A tyrosine near the target's C-terminus, set on a helix among leucines and isoleucines, marked the binding site. The target was a glycosyl transferase family 28 C-terminal domain-containing protein from Nitrospinota bacterium, and the binder was a 63-residue minibinder. All structures and outcomes here came from a structural model and remain predictions, untested by experiment.

Target sequence: MIYVTVGNHDKPFDRLIAAMDRAAAELGEDVVMQTGVSQSRLRHAKGEPFFTYDKAEELIKSASAVVAHAGIGTIIACRTHGTPLVICPRRAAQGEHLNDHQREIADELSKNPRPGVAVALEESDIVKTLAALRRAGRPAPGNSDTTRGLTDFLRDYINAI

Starting binder sequence: MTNEEKLEIMLKRLFDVDEDNFERIIRGELNLAAILPEEGIDGFTPEQIAKSVQEVIDEQMAQ

Structure prediction before any mutation:
Amino acid sequence: MIYVTVGNHDKPFDRLIAAMDRAAAELGEDVVMQTGVSQSRLRHAKGEPFFTYDKAEELIKSASAVVAHAGIGTIIACRTHGTPLVICPRRAAQGEHLNDHQREIADELSKNPRPGVAVALEESDIVKTLAALRRAGRPAPGNSDTTRGLTDFLRDYINAI
Amino acid sequence: MTNEEKLEIMLKRLFDVDEDNFERIIRGELNLAAILPEEGIDGFTPEQIAKSVQEVIDEQMAQ
């Protein structure tokens, strides 16, 4: 199954949710979504606004791939479990975030590619990006705990500036 | 670009830290946890973030 998450942000990310619900009709694989405050009506995928931390981690660990907003916690969790990840950043211009900090994260990941992580800046690119990422194979899982994973992410980020 | 300039960019972009608060954090006068959202960010508590950020600050400033 594919896990889709928009994080616990207080702004909707209907652009991602709607795109992935449409994709669920074609993928031939179950799509499970954490939708947050998004208002999209799901036709093909199943979704909950929120999952517990333990349930979300279980979904990430068991997923064949994750499609997500550019949230640091999701990136680290996917790296820890070796789950392939496609990032689609939230946009301030679309009312999805207060600023474009997620775009800056996505740009860094594009410039300094990591195994098992790909970026789709447009929702229309997600399905082809996901297909390419899955052809590359599942990455090796990380051994760090989540706190060490955060510190390592920050080290990588600052070194790429 | 200096290590301090890189730290300012990182804190501004990832944690929305303004210039005045950055200066106070670098001087040890302000704990980053005190200005982060109480619920944290992306599953990390303010204290976890502050600890990780301080570790990176210490590494960059030890040049």

In the starting design, the binder's first and third helices lay against the target's Leu150, Leu154, Tyr157, Ile158 and Ile161. Binder loop residues Asp42 and Phe44 met the target around Ile72 and Ile76. Each variant was made from the best design so far and compared with it.

## Variant 1: V53L

V53L left predicted affinity about the same. In the binder's third helix, Val53 had only grazed the target's Leu154, whereas the longer leucine packed against it. Binder Val56 lost its contact with target Ile158, possibly offsetting that gain. The mutation was not kept.

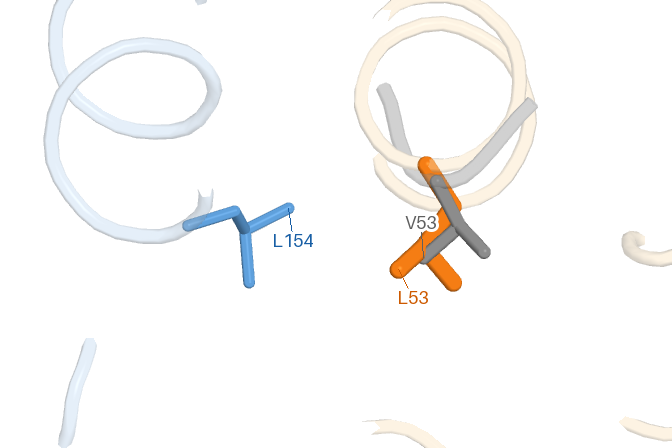
V53L beside target Leu154, with the old side chain gray, the new one orange and target residues blue. Here and below, any dashes link polar atoms that lie close in one sampled model; some don't hold up in repeat predictions, and the text doesn't count them.

## Variant 2: K51E

K51E scored level with the starting design and was set aside. Lys51, in the binder's third helix, had no stable target contact, and glutamate only brushed the target's Thr147. The position was probably too peripheral for its charge to matter.

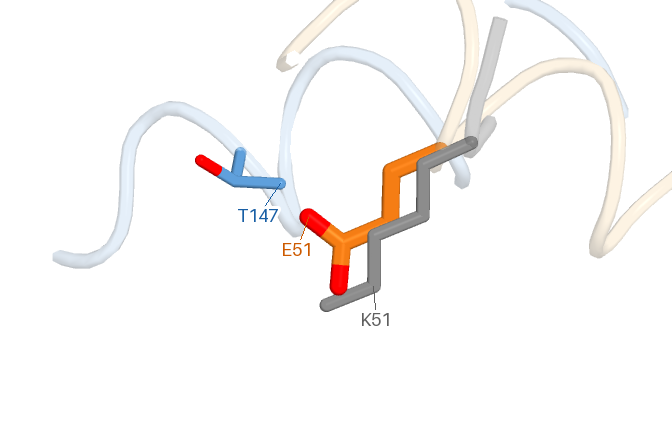
K51E with target Thr147.

## Variant 3: V53A/E55Q

V53A/E55Q made no appreciable difference to predicted binding, and neither mutation was retained. Binder Ala53 touched the target's Leu154 as lightly as valine had. Neutral Gln55 still rested on target Thr151 but gave up glutamate's salt bridge to Arg155, suggesting that this charge pair was dispensable.

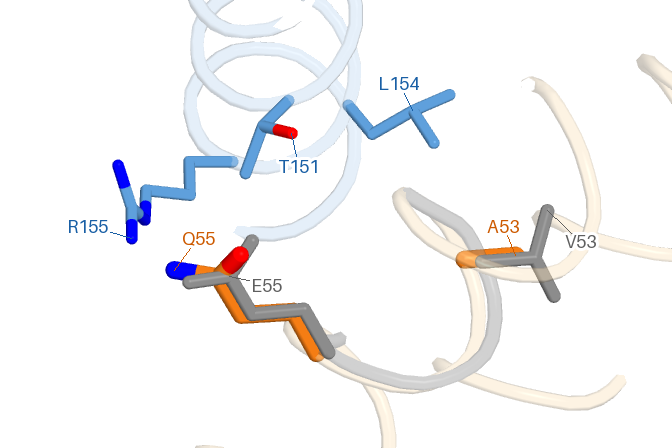
V53A/E55Q with target Thr151, Leu154 and Arg155.

## Variant 4: Q60Y

Q60Y was neither favored nor disfavored by the calculation and was not adopted. Near the end of the binder's third helix, tyrosine preserved glutamine's packing on target Ile158 and added packing and a hydrogen bond with Asn159. Losses elsewhere, including salt bridges to the target's Glu104 and Arg155, may have cancelled the benefit.

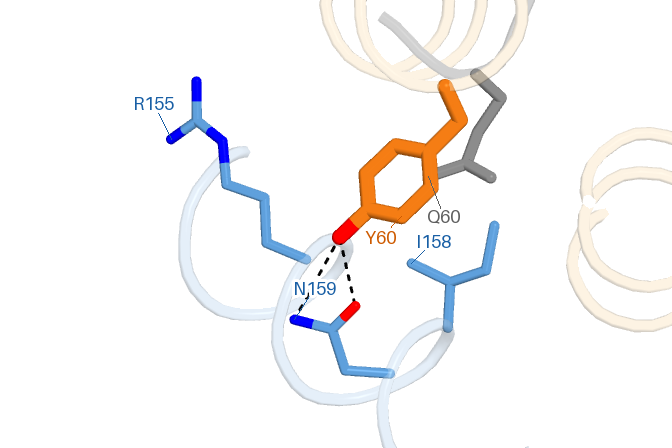
Q60Y with target Arg155, Ile158 and Asn159.

## Variant 5: R13H/F44R

R13H/F44R scored below the starting design and was dropped. In the binder's first helix, His13 replaced arginine's salt bridge to target Glu104 with a hydrogen bond. Binder Arg44 lay against the target's Ile76, Thr146 and Leu150, as phenylalanine had, and hydrogen-bonded to the Thr146 backbone. A charge on this largely nonpolar patch may have been costly, but the mutations' effects could not be separated.

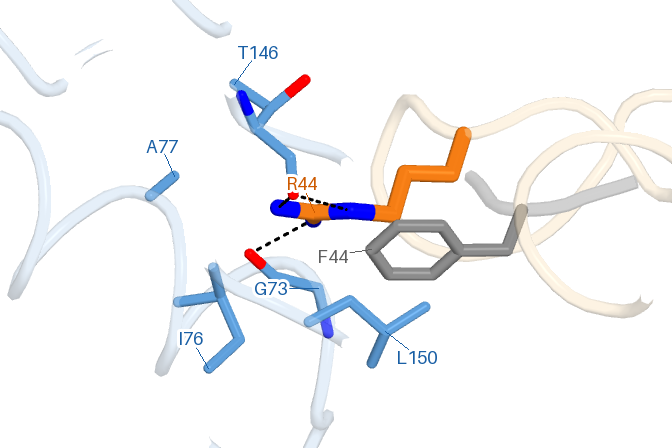
F44R with target Gly73, Ile76, Ala77, Thr146 and Leu150.

## Variant 6: R13E

With R13E, predicted affinity was essentially unchanged, so arginine stayed. Binder Glu13 could not form a salt bridge with the target's Glu104, but it still packed there and gained a hydrogen bond to Tyr157. These contacts may have compensated for bringing like charges together.

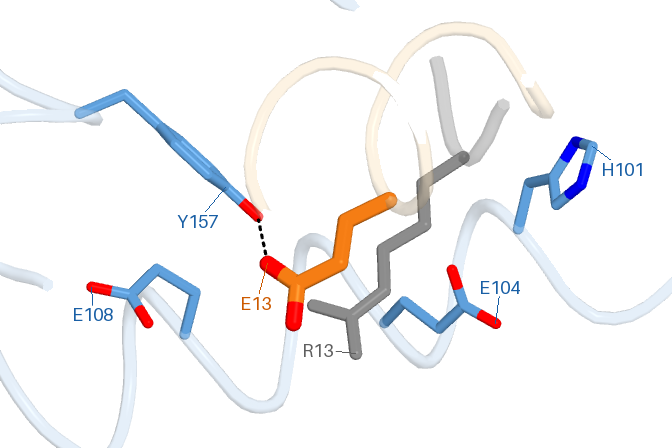
R13E with target His101, Glu104, Glu108 and Tyr157.

## Variant 7: I26L

I26L scored about the same as the starting design and was not kept. Neither isomer made a lasting target contact from this position in the binder's second helix.

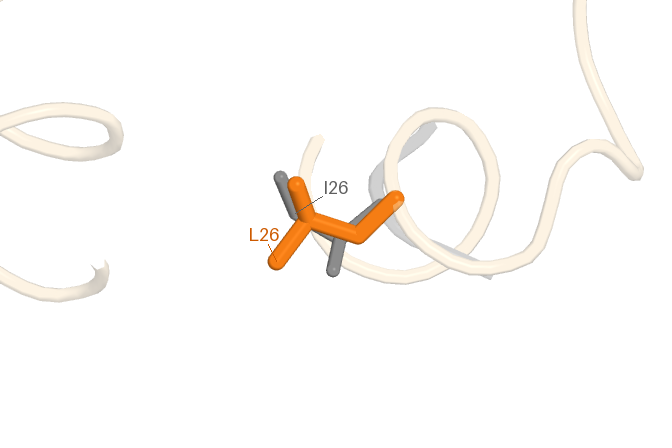
I26L, with no target residue close enough to be drawn.

## Variant 8: D42E

D42E strengthened predicted binding and became the best design so far. In the binder loop, Asp42 had touched the target's Gly71 and hydrogen-bonded to the Ile72 backbone. Glutamate, one methylene longer, packed on target Gly73 and hydrogen-bonded to His69, Thr74 and the backbone of Gly73 and Thr74. The extra reach probably gave a better fit where glycine left the target's backbone accessible.

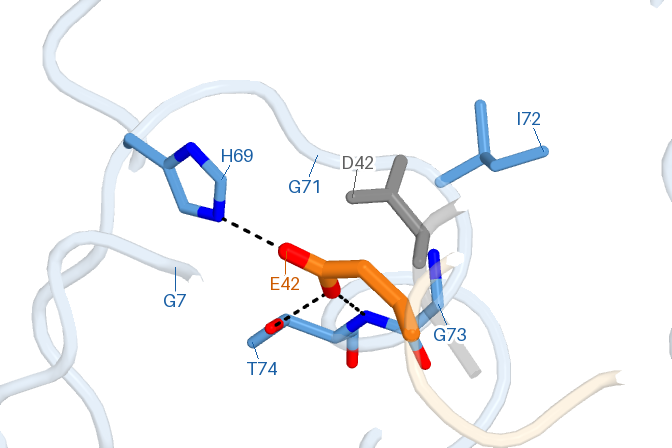
D42E with target Gly7, His69, Gly71, Ile72, Gly73 and Thr74.

## Variant 9: R13G

R13G lowered predicted affinity relative to the D42E design and was discarded. Binder Arg13 had packed and formed a salt bridge with target Glu104 and hydrogen-bonded to Tyr157. Glycine barely reached the target's His101, Glu104 and Ile105, and binder Asp16 lost its hydrogen bond to His101. Removing the side chain probably left this surface uncovered, and glycine also tends to destabilize helices.

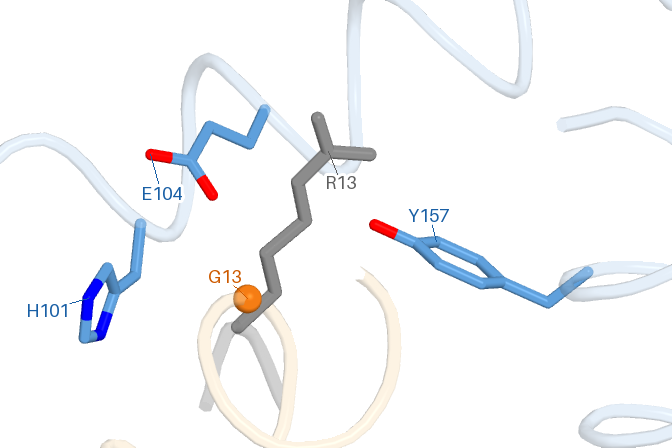
R13G with target His101, Glu104 and Tyr157.

## Variant 10: F22V

F22V made the binder more likely to bind, by the model, and was carried forward with D42E. Neither phenylalanine nor valine contacted the target steadily from the second helix. Binder Arg13 gained packing on target His101, while binder Met10 lost it on Tyr157 and Ile158. These shifts did not explain the gain, which may have arisen within the binder's fold.

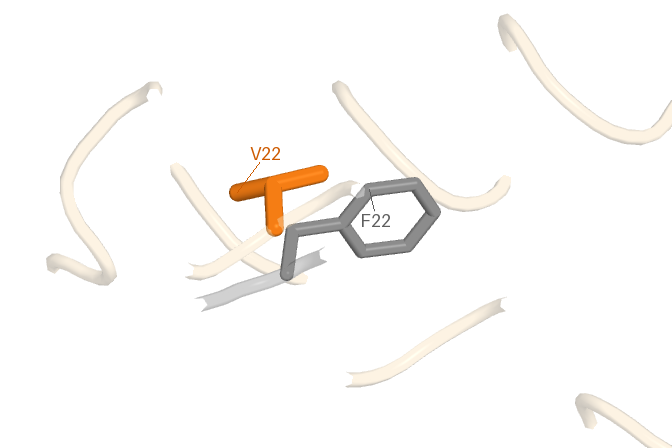
F22V, with no target residue near enough to be shown.

## Variant 11: Q48E

Q48E scored on a par with the F22V/D42E design and was not retained. At this third-helix binder position, glutamine and glutamate both only skimmed the target's Thr147 and Leu150, so the added charge apparently had little to act on.

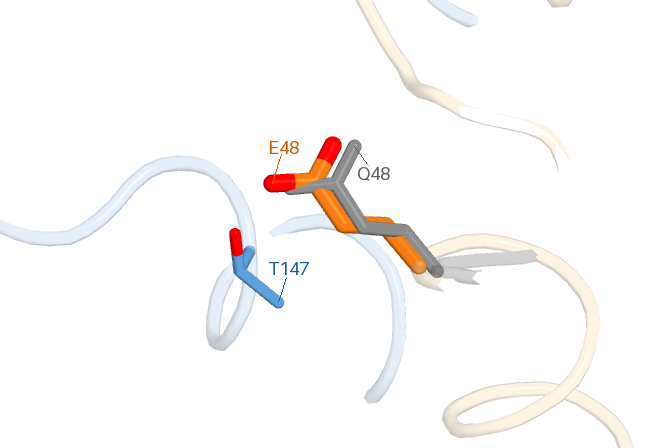
Q48E with target Thr147.

## Variant 12: K6L/K12R

K6L/K12R left predicted binding much as it was, and both lysines stayed. In the binder's first helix, Leu6 covered target Ile158 and Ile161, as lysine's aliphatic stem had. Binder Arg12 kept a hydrogen bond to target His101 that used the binder's backbone and so needed no particular side chain.

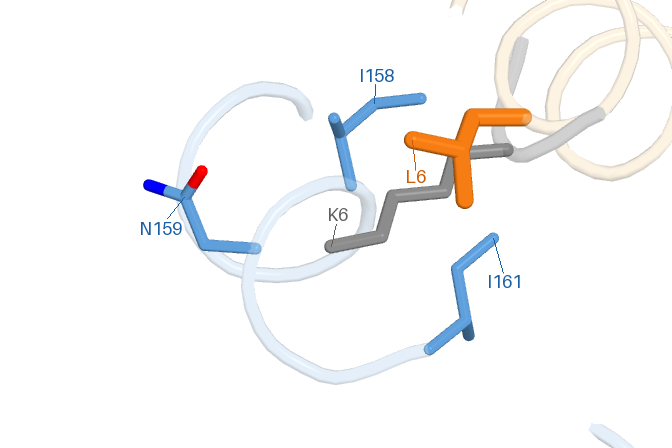
K6L with target Ile158, Asn159 and Ile161.

## Variant 13: R13E

R13E, now made on the F22V/D42E design, gave far weaker predicted binding and was rejected. Here binder Arg13 had packed on the target's His101, Glu104, Ile105 and Tyr157, with a salt bridge to Glu104. Glutamate retained only the hydrogen bond to Tyr157, and binder Lys12 lost its backbone bond to His101. The same mutation had been neutral in the starting design, where arginine packed less widely and there was probably less to lose.

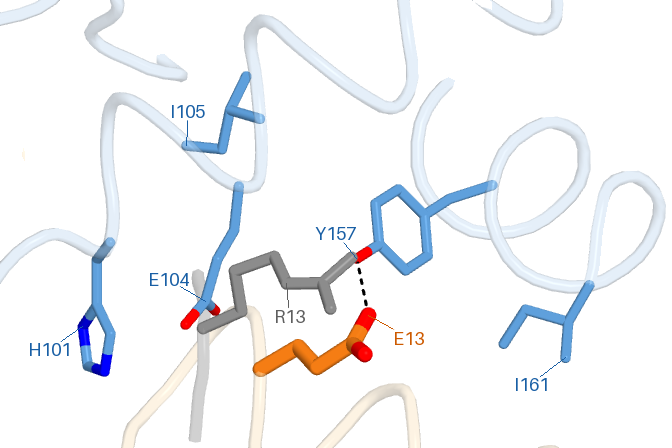
R13E with target His101, Glu104, Ile105, Tyr157 and Ile161.

## Variant 14: E42D

E42D was disfavored by the calculation, so glutamate remained. The shorter binder side chain returned to the target's Gly71 and Ile72 backbone, giving up packing on Gly73 and hydrogen bonds to the backbone of Gly73 and Thr74. This reversal supported the inference that reach mattered at position 42.

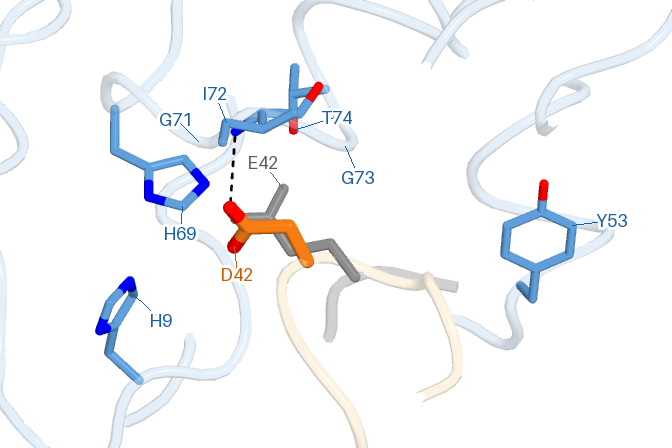
E42D with target His9, Tyr53, His69 and Gly71 through Thr74.

## Variant 15: S52A

S52A had no clear effect on predicted affinity and was not adopted. In the binder's third helix, alanine preserved serine's packing on target Leu150 and Thr151 without the hydrogen bond to Thr151. The hydroxyl therefore seemed to contribute little.

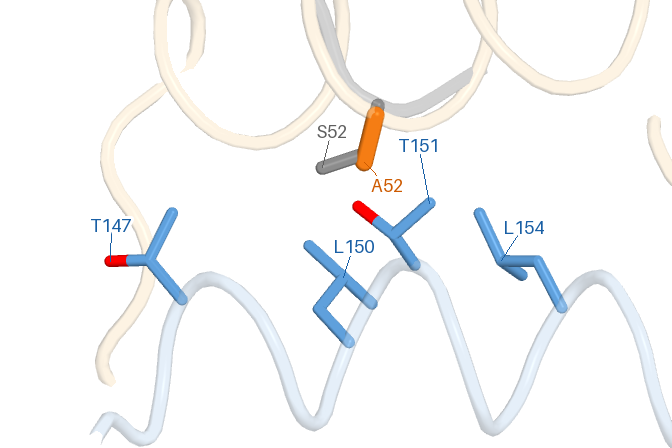
S52A with target Thr147, Leu150, Thr151 and Leu154.

## Variant 16: D16E

D16E scored below the best design so far and was dropped. Asp16, in the loop after the binder's first helix, had hydrogen-bonded to the target's Asn99 and His101. Glutamate made only glancing contact with these and His97, and binder Arg13 lost contacts with His101 and Tyr157. The shorter side chain apparently placed the carboxylate better here.

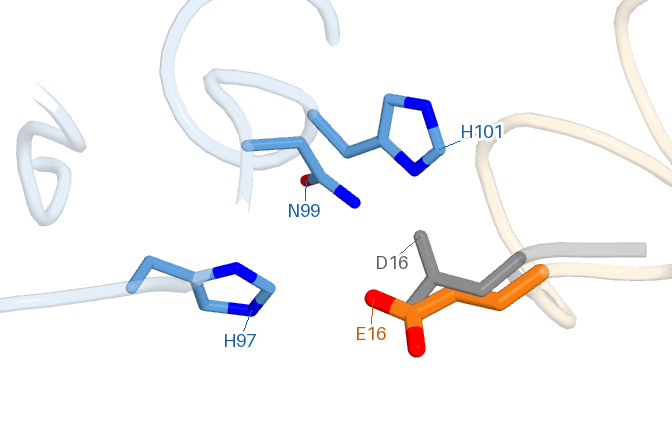
D16E with target His97, Asn99 and His101.

## Variant 17: R13V/E42Y

R13V/E42Y gave far higher predicted affinity than the F22V/D42E design and replaced it. Binder Val13 kept arginine's packing on target His101, Glu104 and Ile105 but lost the salt bridge and the contacts with Tyr157, against which binder Met10 packed again. Binder Tyr42 exchanged glutamate's hydrogen bonds to the target backbone for packing on Ile72 and Gly73. Burying less charge may have helped, but neither mutation was tested alone.

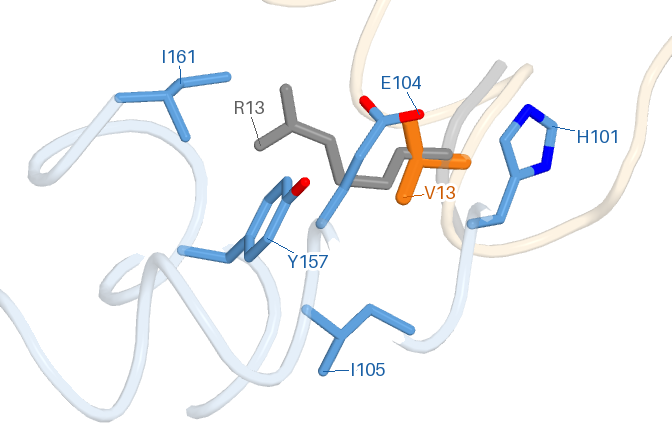
R13V with target His101, Glu104, Ile105, Tyr157 and Ile161.

## What the predictions favored

The best design overall carried R13V/F22V/D42Y. It scored far above the start, and its predicted interface was confident.

Final binder sequence: MTNEEKLEIMLKVLFDVDEDNVERIIRGELNLAAILPEEGIYGFTPEQIAKSVQEVIDEQMAQ

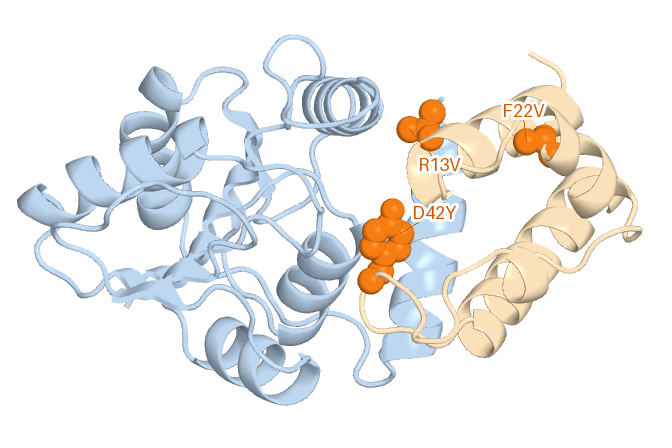
The final complex, with the target pale blue, the binder pale orange and side chains that differ from the start as orange spheres.

The modelled interface rested on nonpolar binder residues. Met10, Leu14 and Phe15 covered the target around Ile72, Ile105, Leu154 and Tyr157, Leu7 and Val56 met Ile158, and Phe44 lay on Ile76 and Leu150. Only Phe44 among these was varied, so their roles were inferred from contacts.

The predictions favored a side chain at binder position 13 that packed against target His101, Glu104 and Ile105, and one at position 42 long enough to reach Gly73. Valine and tyrosine were the best pairing tried. They also favored a short, hydrogen-bonding aspartate at 16 and valine over phenylalanine at 22, away from the interface. The substitutions tried in the third helix brought no gain.

By the model, the choices to avoid were glycine at binder position 13, glutamate there once the surrounding packing had developed, glutamate at 16, aspartate at 42, and His13 combined with Arg44.